User: What is the target?

Advisor: It is a DUF4160 domain-containing protein from Acidobacteriota.

Target sequence: MPTIWRSGGFRFVIWPDDHTPPHIHVVRGDRVVAVVNLAVDGHPISIRVNYGMKRQEMAFALAVVGENNDLFTREWVKIHGKW

User: Where is the site, and what is the starting binder?

Advisor: The site is mainly a helical stretch, plus a nearby strand and loop. The binder is a nanobody, numbered sequentially, with no reliable docking position at the outset. All structures and effects of sequence changes here are computed, not measured.

Starting nanobody: QVQLVESGGGLVQAGGSLRLSCAASGRIDDDYVIGWFRQAPGKEREIVGAIFWGSDLTYYADSVRGRVTISRDYAQNTVYLQMNSLKPEDTAVYYCAADRPGISVNFLRADAYDYWGQGTQVTVSS

This is the structural model for those sequences.
Amino acid sequence: MPTIWRSGGFRFVIWPDDHTPPHIHVVRGDRVVAVVNLAVDGHPISIRVNYGMKRQEMAFALAVVGENNDLFTREWVKIHGKW
Amino acid sequence: QVQLVESGGGLVQAGGSLRLSCAASGRIDDDYVIGWFRQAPGKEREIVGAIFWGSDLTYYADSVRGRVTISRDYAQNTVYLQMNSLKPEDTAVYYCAADRPGISVNFLRADAYDYWGQGTQVTVSS
Repeated sequence: MPTIWRSGGFRFVIWPDDHTPPHIHVVRGDRVVAVVNLAVDGHPISIRVNYGMKRQEMAFALAVVGENNDLFTREWVKIHGKW
Repeated sequence: QVQLVESGGGLVQAGGSLRLSCAASGRIDDDYVIGWFRQAPGKEREIVGAIFWGSDLTYYADSVRGRVTISRDYAQNTVYLQMNSLKPEDTAVYYCAADRPGISVNFLRADAYDYWGQGTQVTVSS
């Protein structure tokens, strides 16, 4: 599983066999703890699914994705060819 | 109401270390974020790092990752910024700031913060 970024004890991962719209799996240890939609086509970054992140952890993850949205979008396109 | 006072700034040679303090007066709830920002002459205020008051969750900007550590003293109502391996490009006025973020609040942006200290000058000579 390609880890694109690490911060705050979280890994930010793009699955190679996944579908659009572009998103990031936020992973802690062995578990996906959230799925975050990337900002594309004027839509802002948003939580798609939360599997138990606390409010402050969600704020942290959203901020990291926001700061790295361009990188994560480029990595998504490298893996999936489009968004 | 939260009042913040930075201290610990000064002149230091490149490669040196400095510890900044941000003393808060007033109540800090566990959901506050304390951010450290810096502003070099002619540049916009940029984040250095942040700590979530109620947890150990810390964020560090890429430009300082591996060289700084943020910690808190809950009893003294104080946040510290330990800076090591200082470089001339770290020269700036350093500010601490406090915000109570919601899920949509971007704690990396200066305009998200309601309370600010006066700033402390850090100058790194080559």

User: What happens when the nanobody changes Leu57 to Ile, Gly102 to Glu and Asn106 to Lys?

Advisor: This mutant is predicted to diminish binding. Neither it nor the start docks convincingly, so contacts offer no explanation. The start remains the parent sequence.

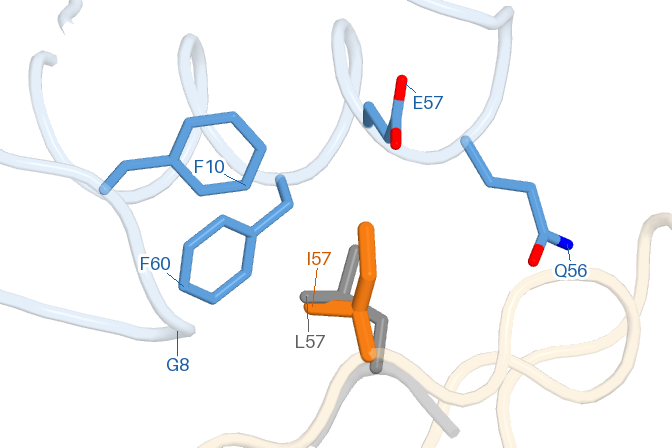
Leu57 to Ile near the target's Gln56 and Phe60, with the old side chain gray, the new one orange and target residues blue. The close-ups each come from a single predicted structure, whose polar contacts are dashed; some don't hold up in repeat predictions, and the text doesn't count them.

User: And Gly102 to Glu alone?

Advisor: That is predicted to boost binding, and it becomes the parent sequence. A defined complex emerges, with Glu102 in CDR3 grazing the target's Arg55. Opposite charges may help, as may replacing a flexible glycine. In the previous mutant, one or both other changes apparently outweigh this benefit.

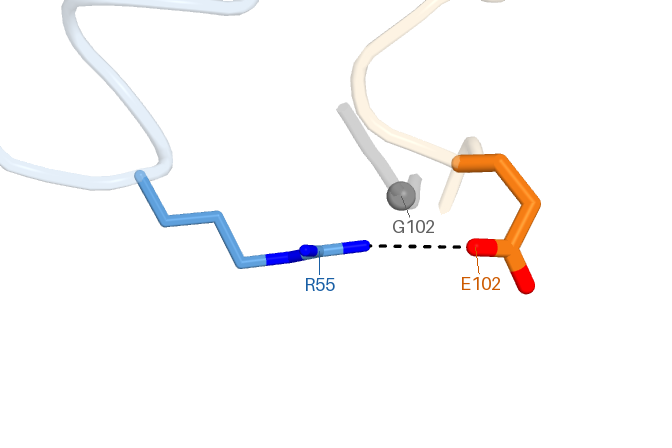
Gly102 to Glu beside the target's Arg55.

User: What about Ile103 to Phe, next door?

Advisor: It is predicted to diminish binding and is dropped. Ile103 rests against the target's Arg55, Met58 and Ala59, whereas Phe keeps only Met58 and reaches Ile47 and Leu62. The larger ring probably fits the original spot poorly.

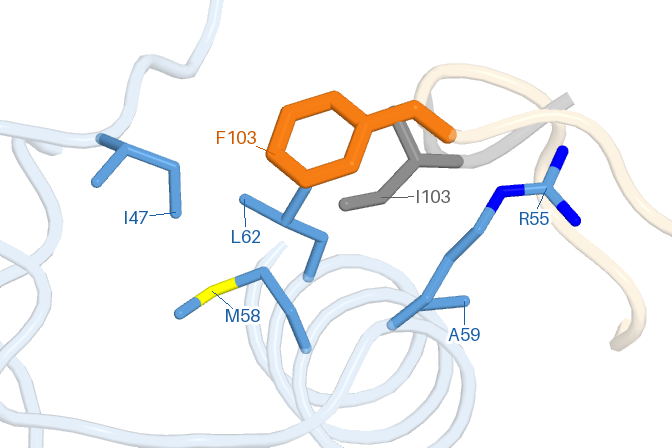
Ile103 to Phe among the target's Ile47, Arg55, Met58, Ala59 and Leu62.

User: Suppose CDR2 changes Phe52 to Thr, Thr58 to Val and Tyr59 to Phe?

Advisor: Together they are expected to diminish binding, so the parent sequence stands. There, Phe52 lies against the target's Gln56 and Phe60, Thr58 skims Gly8 and Phe60, and Tyr59 covers Phe60 and Val64. The mutant has no dependable placement. Losing the ring at 52 may matter, but no change is isolated.

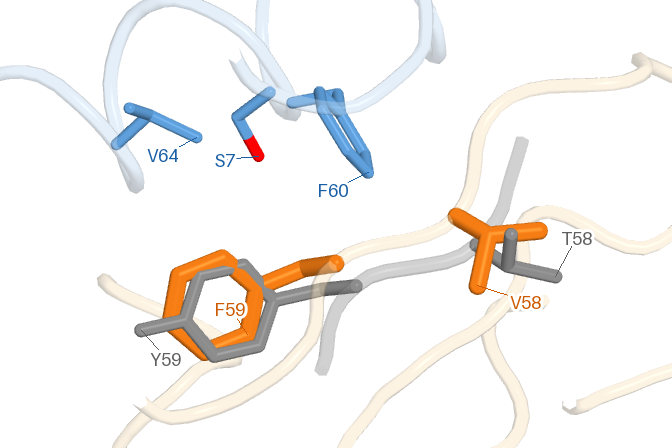
Tyr59 to Phe and Thr58 to Val near the target's Ser7, Phe60 and Val64.

User: How do Leu57 to Lys and Ile103 to Val fare?

Advisor: The pair is predicted to diminish binding sharply and is discarded. Leu57 in CDR2 nestles against the target's Gly8, Gln56, Glu57 and Phe60, while Ile103 meets the helix around Met58. The mutant's docking is uncertain, and either change could be responsible.

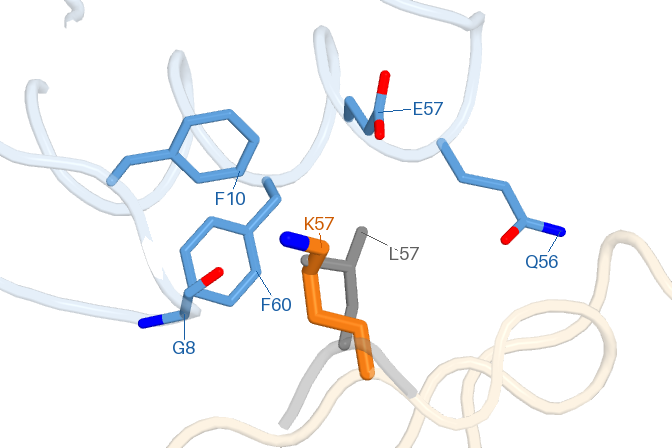
Leu57 to Lys, overlaid on the earlier design's pose, near the target's Gly8, Gln56, Glu57 and Phe60.

User: What about Tyr59 to Phe with Arg109 to Asp?

Advisor: These are predicted to diminish binding, and neither is kept. Tyr59 touches the target's Phe60 and Val64, and Arg109 in CDR3 forms a salt bridge with its Glu67. No clear complex remains. Asp could repel that glutamate, though the missing tyrosine hydroxyl may also count.

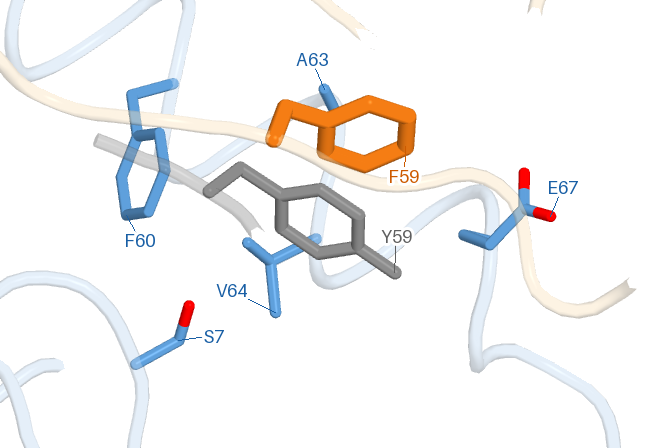
Tyr59 to Phe near the target's Phe60, Val64 and Glu67.

User: And Asp30 to Gly, Leu57 to Val and Thr58 to Tyr?

Advisor: This trio is predicted to diminish binding greatly, leaving the parent sequence in place. There, the backbone of Asp30 in CDR1 hydrogen-bonds to the target's Gln56, while Leu57 and, lightly, Thr58 meet its Gly8 and Phe60. The mutant cannot be placed reliably. A shorter residue at 57 and a bulkier neighbor might both spoil the fit.

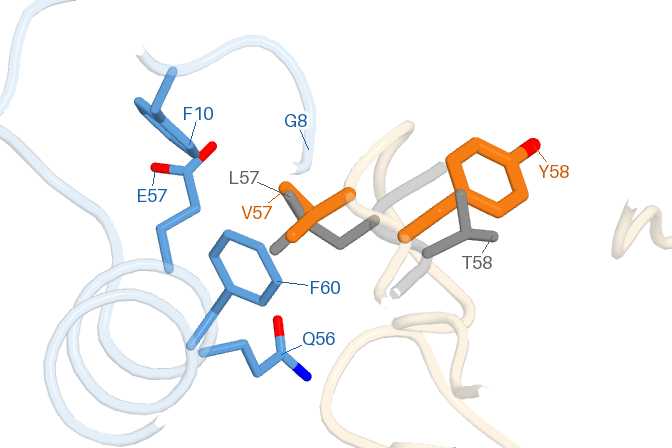
Leu57 to Val and Thr58 to Tyr around the target's Gly8, Gln56 and Phe60.

User: What do Ile103 to Val and Ser104 to Thr do?

Advisor: They are predicted to boost binding, and both enter the parent sequence. Val103 keeps the target's Arg55, Met58 and Ala59 as partners, and Thr104 brushes its Leu62 just as Ser did. These unchanged contacts do not explain the gain.

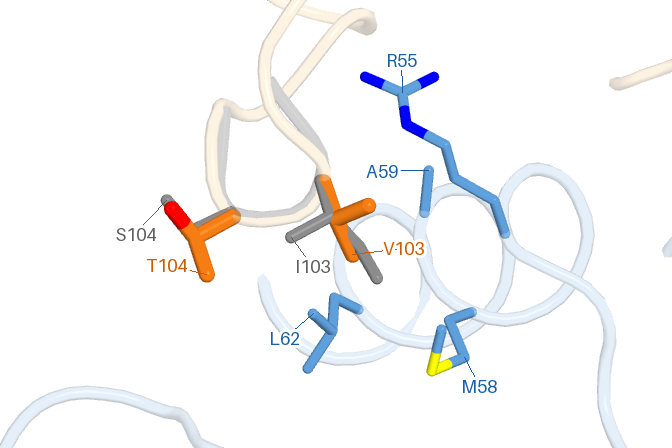
Ile103 to Val and Ser104 to Thr beside the target's Arg55, Met58, Ala59 and Leu62.

User: How about Pro101 to Tyr?

Advisor: This change is predicted to boost binding and is carried forward. Pro101 offers a backbone hydrogen bond to the target's Arg55. Tyr instead lies along Arg55, Gln56 and Ala59, and hydrogen-bonds to the Gln56 backbone. Elsewhere, the nanobody's Leu57 picks up contact with Gln56, Asp30 loses its bond to it, and Val103 leaves Ala59. The ring's broader coverage probably outweighs those losses.

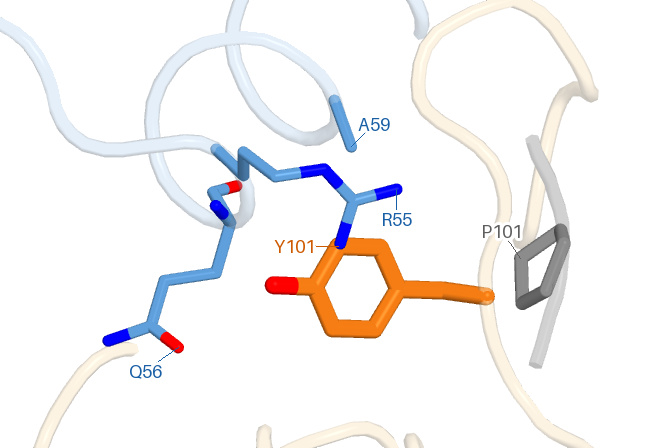
Pro101 to Tyr beside the target's Arg55, Gln56 and Ala59.

User: And Ser55 to Asp in CDR2?

Advisor: It is predicted to diminish binding substantially and is not kept. Ser55 hydrogen-bonds to the target's Gln56, whereas Asp only leans on it and brings a negative charge near the target's Glu57. The nanobody's Tyr101 gains a hydrogen bond to Gln56, but Leu57 loses touch with it. Repulsion and the lost serine bond are plausible causes.

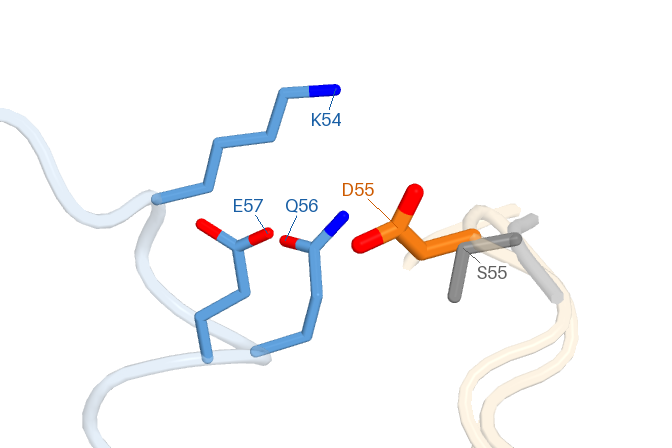
Ser55 to Asp near the target's Lys54, Gln56 and Glu57.

User: What about Tyr101 to Phe, Val103 to Ile and Asp111 to Ser?

Advisor: The combination is predicted to boost binding and becomes the parent sequence. Phe101 covers the same target residues without tyrosine's hydrogen bond, suggesting that bond is dispensable. Ile103 meets the target's Arg55 and Met58 as Val did. Position 111 has no consistent contact either way, but the nanobody's Arg109 regains its salt bridge with the target's Glu67. Removing a nearby negative charge might free that arginine, though the credit cannot be assigned.

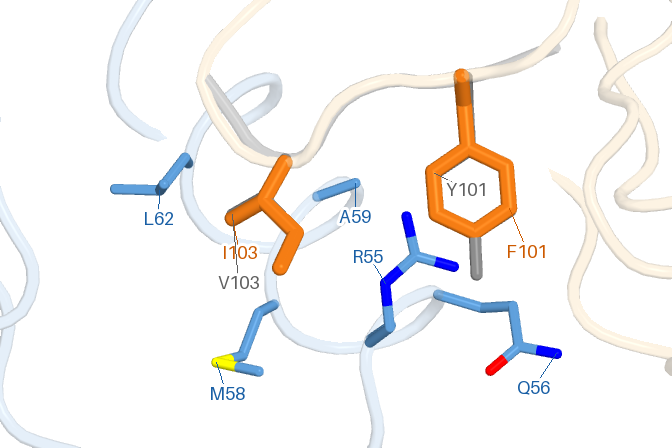
Tyr101 to Phe and Val103 to Ile beside the target's Arg55, Gln56, Met58 and Ala59.

User: Does Tyr59 to Trp make a difference?

Advisor: Predicted binding is about the same, so Tyr stays. Trp keeps contact with the target's Phe60 but loses Val64, and the nanobody's framework Asp62 parts from the target's Trp5. A bigger ring seems tolerated without adding anything.

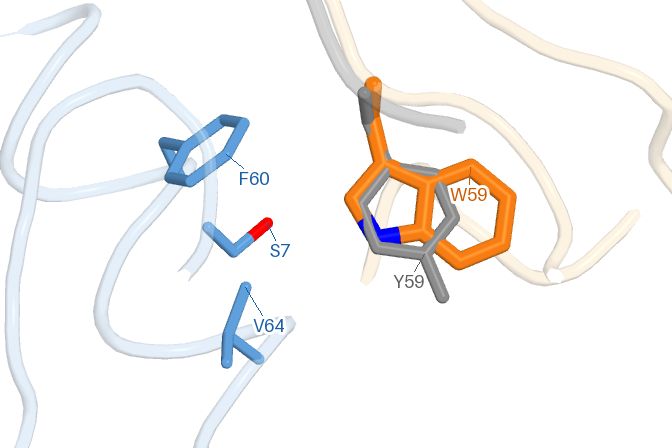
Tyr59 to Trp near the target's Ser7, Phe60 and Val64.

User: What does Leu57 to Lys do by itself?

Advisor: Alone, it is predicted to diminish binding severely, so Leu stays. Leucine's contacts with the target's Gly8, Gln56, Glu57 and Phe60 give way to uncertain docking. Even with that glutamate nearby, the spot appears to favor leucine's nonpolar shape over a positive charge.

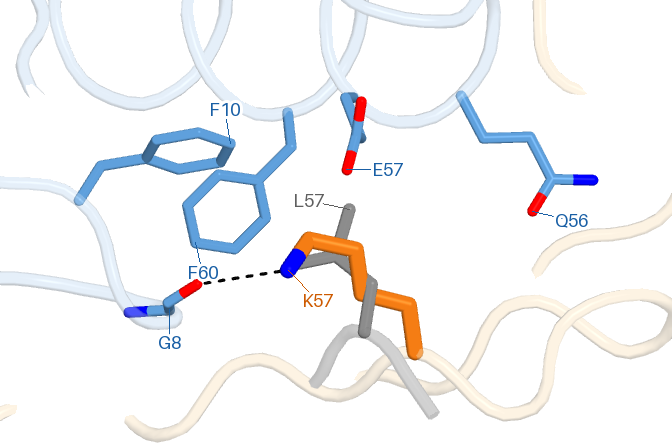
Leu57 to Lys among the target's Gly8, Phe10, Gln56, Glu57 and Phe60.

User: And Phe52 to Val, Tyr59 to Ala and Arg109 to Ser?

Advisor: This mutant is expected to diminish binding markedly and is set aside. It removes two rings, which between them cover the target's Gln56, Ala59, Phe60 and Val64, along with the arginine paired with Glu67. No credible complex survives, and each loss could contribute.

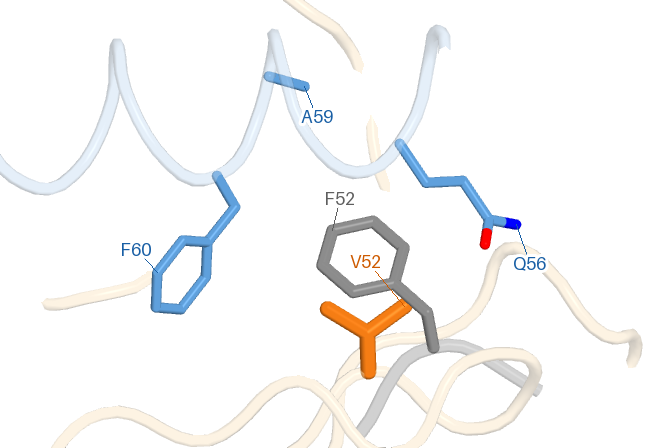
Phe52 to Val near the target's Gln56, Ala59 and Phe60.

User: What about Ile103 to Val alone?

Advisor: Predicted binding is essentially unchanged, and Ile is retained. Both side chains touch the target's Arg55 and Met58. This suggests that the earlier gains involving this swap owe more to the accompanying changes.

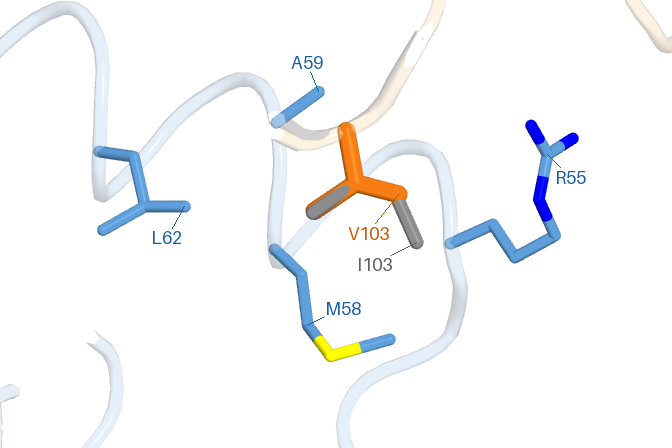
Ile103 to Val beside the target's Arg55 and Met58.

User: How do Tyr59 to Val, Glu102 to Arg and Phe107 to Tyr turn out?

Advisor: They are predicted to diminish binding heavily, and none is kept. In the parent sequence, Tyr59 covers the target's Phe60 and Val64, Phe107 sits against its Ala59, Phe60 and Ala63, and Glu102 has no lasting contact. The mutant's placement is unresolved. A lost ring, a hydroxyl in a nonpolar patch, or positive charge near the target's Arg55 could each be at fault.

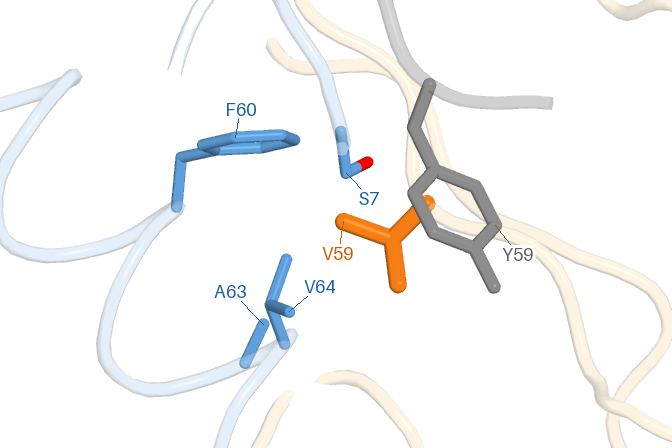
Tyr59 to Val near the target's Phe60, Ala63 and Val64.

User: Which design is best overall?

Advisor: The current parent sequence, which differs from the start by Pro101 to Phe, Gly102 to Glu, Ser104 to Thr and Asp111 to Ser. It is predicted to bind far better, with a confidently modelled interface.

Final nanobody: QVQLVESGGGLVQAGGSLRLSCAASGRIDDDYVIGWFRQAPGKEREIVGAIFWGSDLTYYADSVRGRVTISRDYAQNTVYLQMNSLKPEDTAVYYCAADRFEITVNFLRASAYDYWGQGTQVTVSS

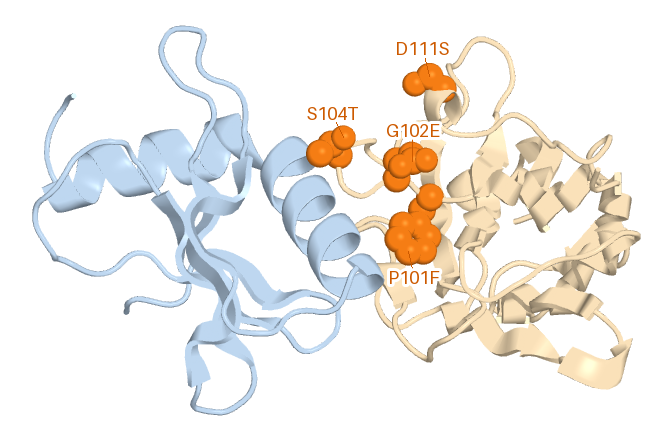
The whole final complex, with the target pale blue, the nanobody pale orange and side chains that differ from the start as orange spheres.

User: So what does this target want from a binder?

Advisor: The predictions favor nonpolar coverage of its helix. The nanobody's Phe52, Leu57, Tyr59 and Phe107 surround the target's Phe60, with Trp also tolerated at 59. An aromatic ring at 101 covers the target's Arg55, Gln56 and Ala59, and Ile or Val at 103 suits its Met58.

Polar partners flank this core. The nanobody's Asp31 pairs with the target's Arg55, and Glu is favored over Gly at 102 despite lacking a steady contact. At the other end, the nanobody's Asn106 and Arg109 bond to the target's Glu67, with Leu108 resting alongside.

The predictions argue against Lys at nanobody position 57, Asp at 55 and Phe at 103. Removing the rings at 52 and 59 or the charge at 109 also looks unfavorable, although that evidence comes only from combined changes.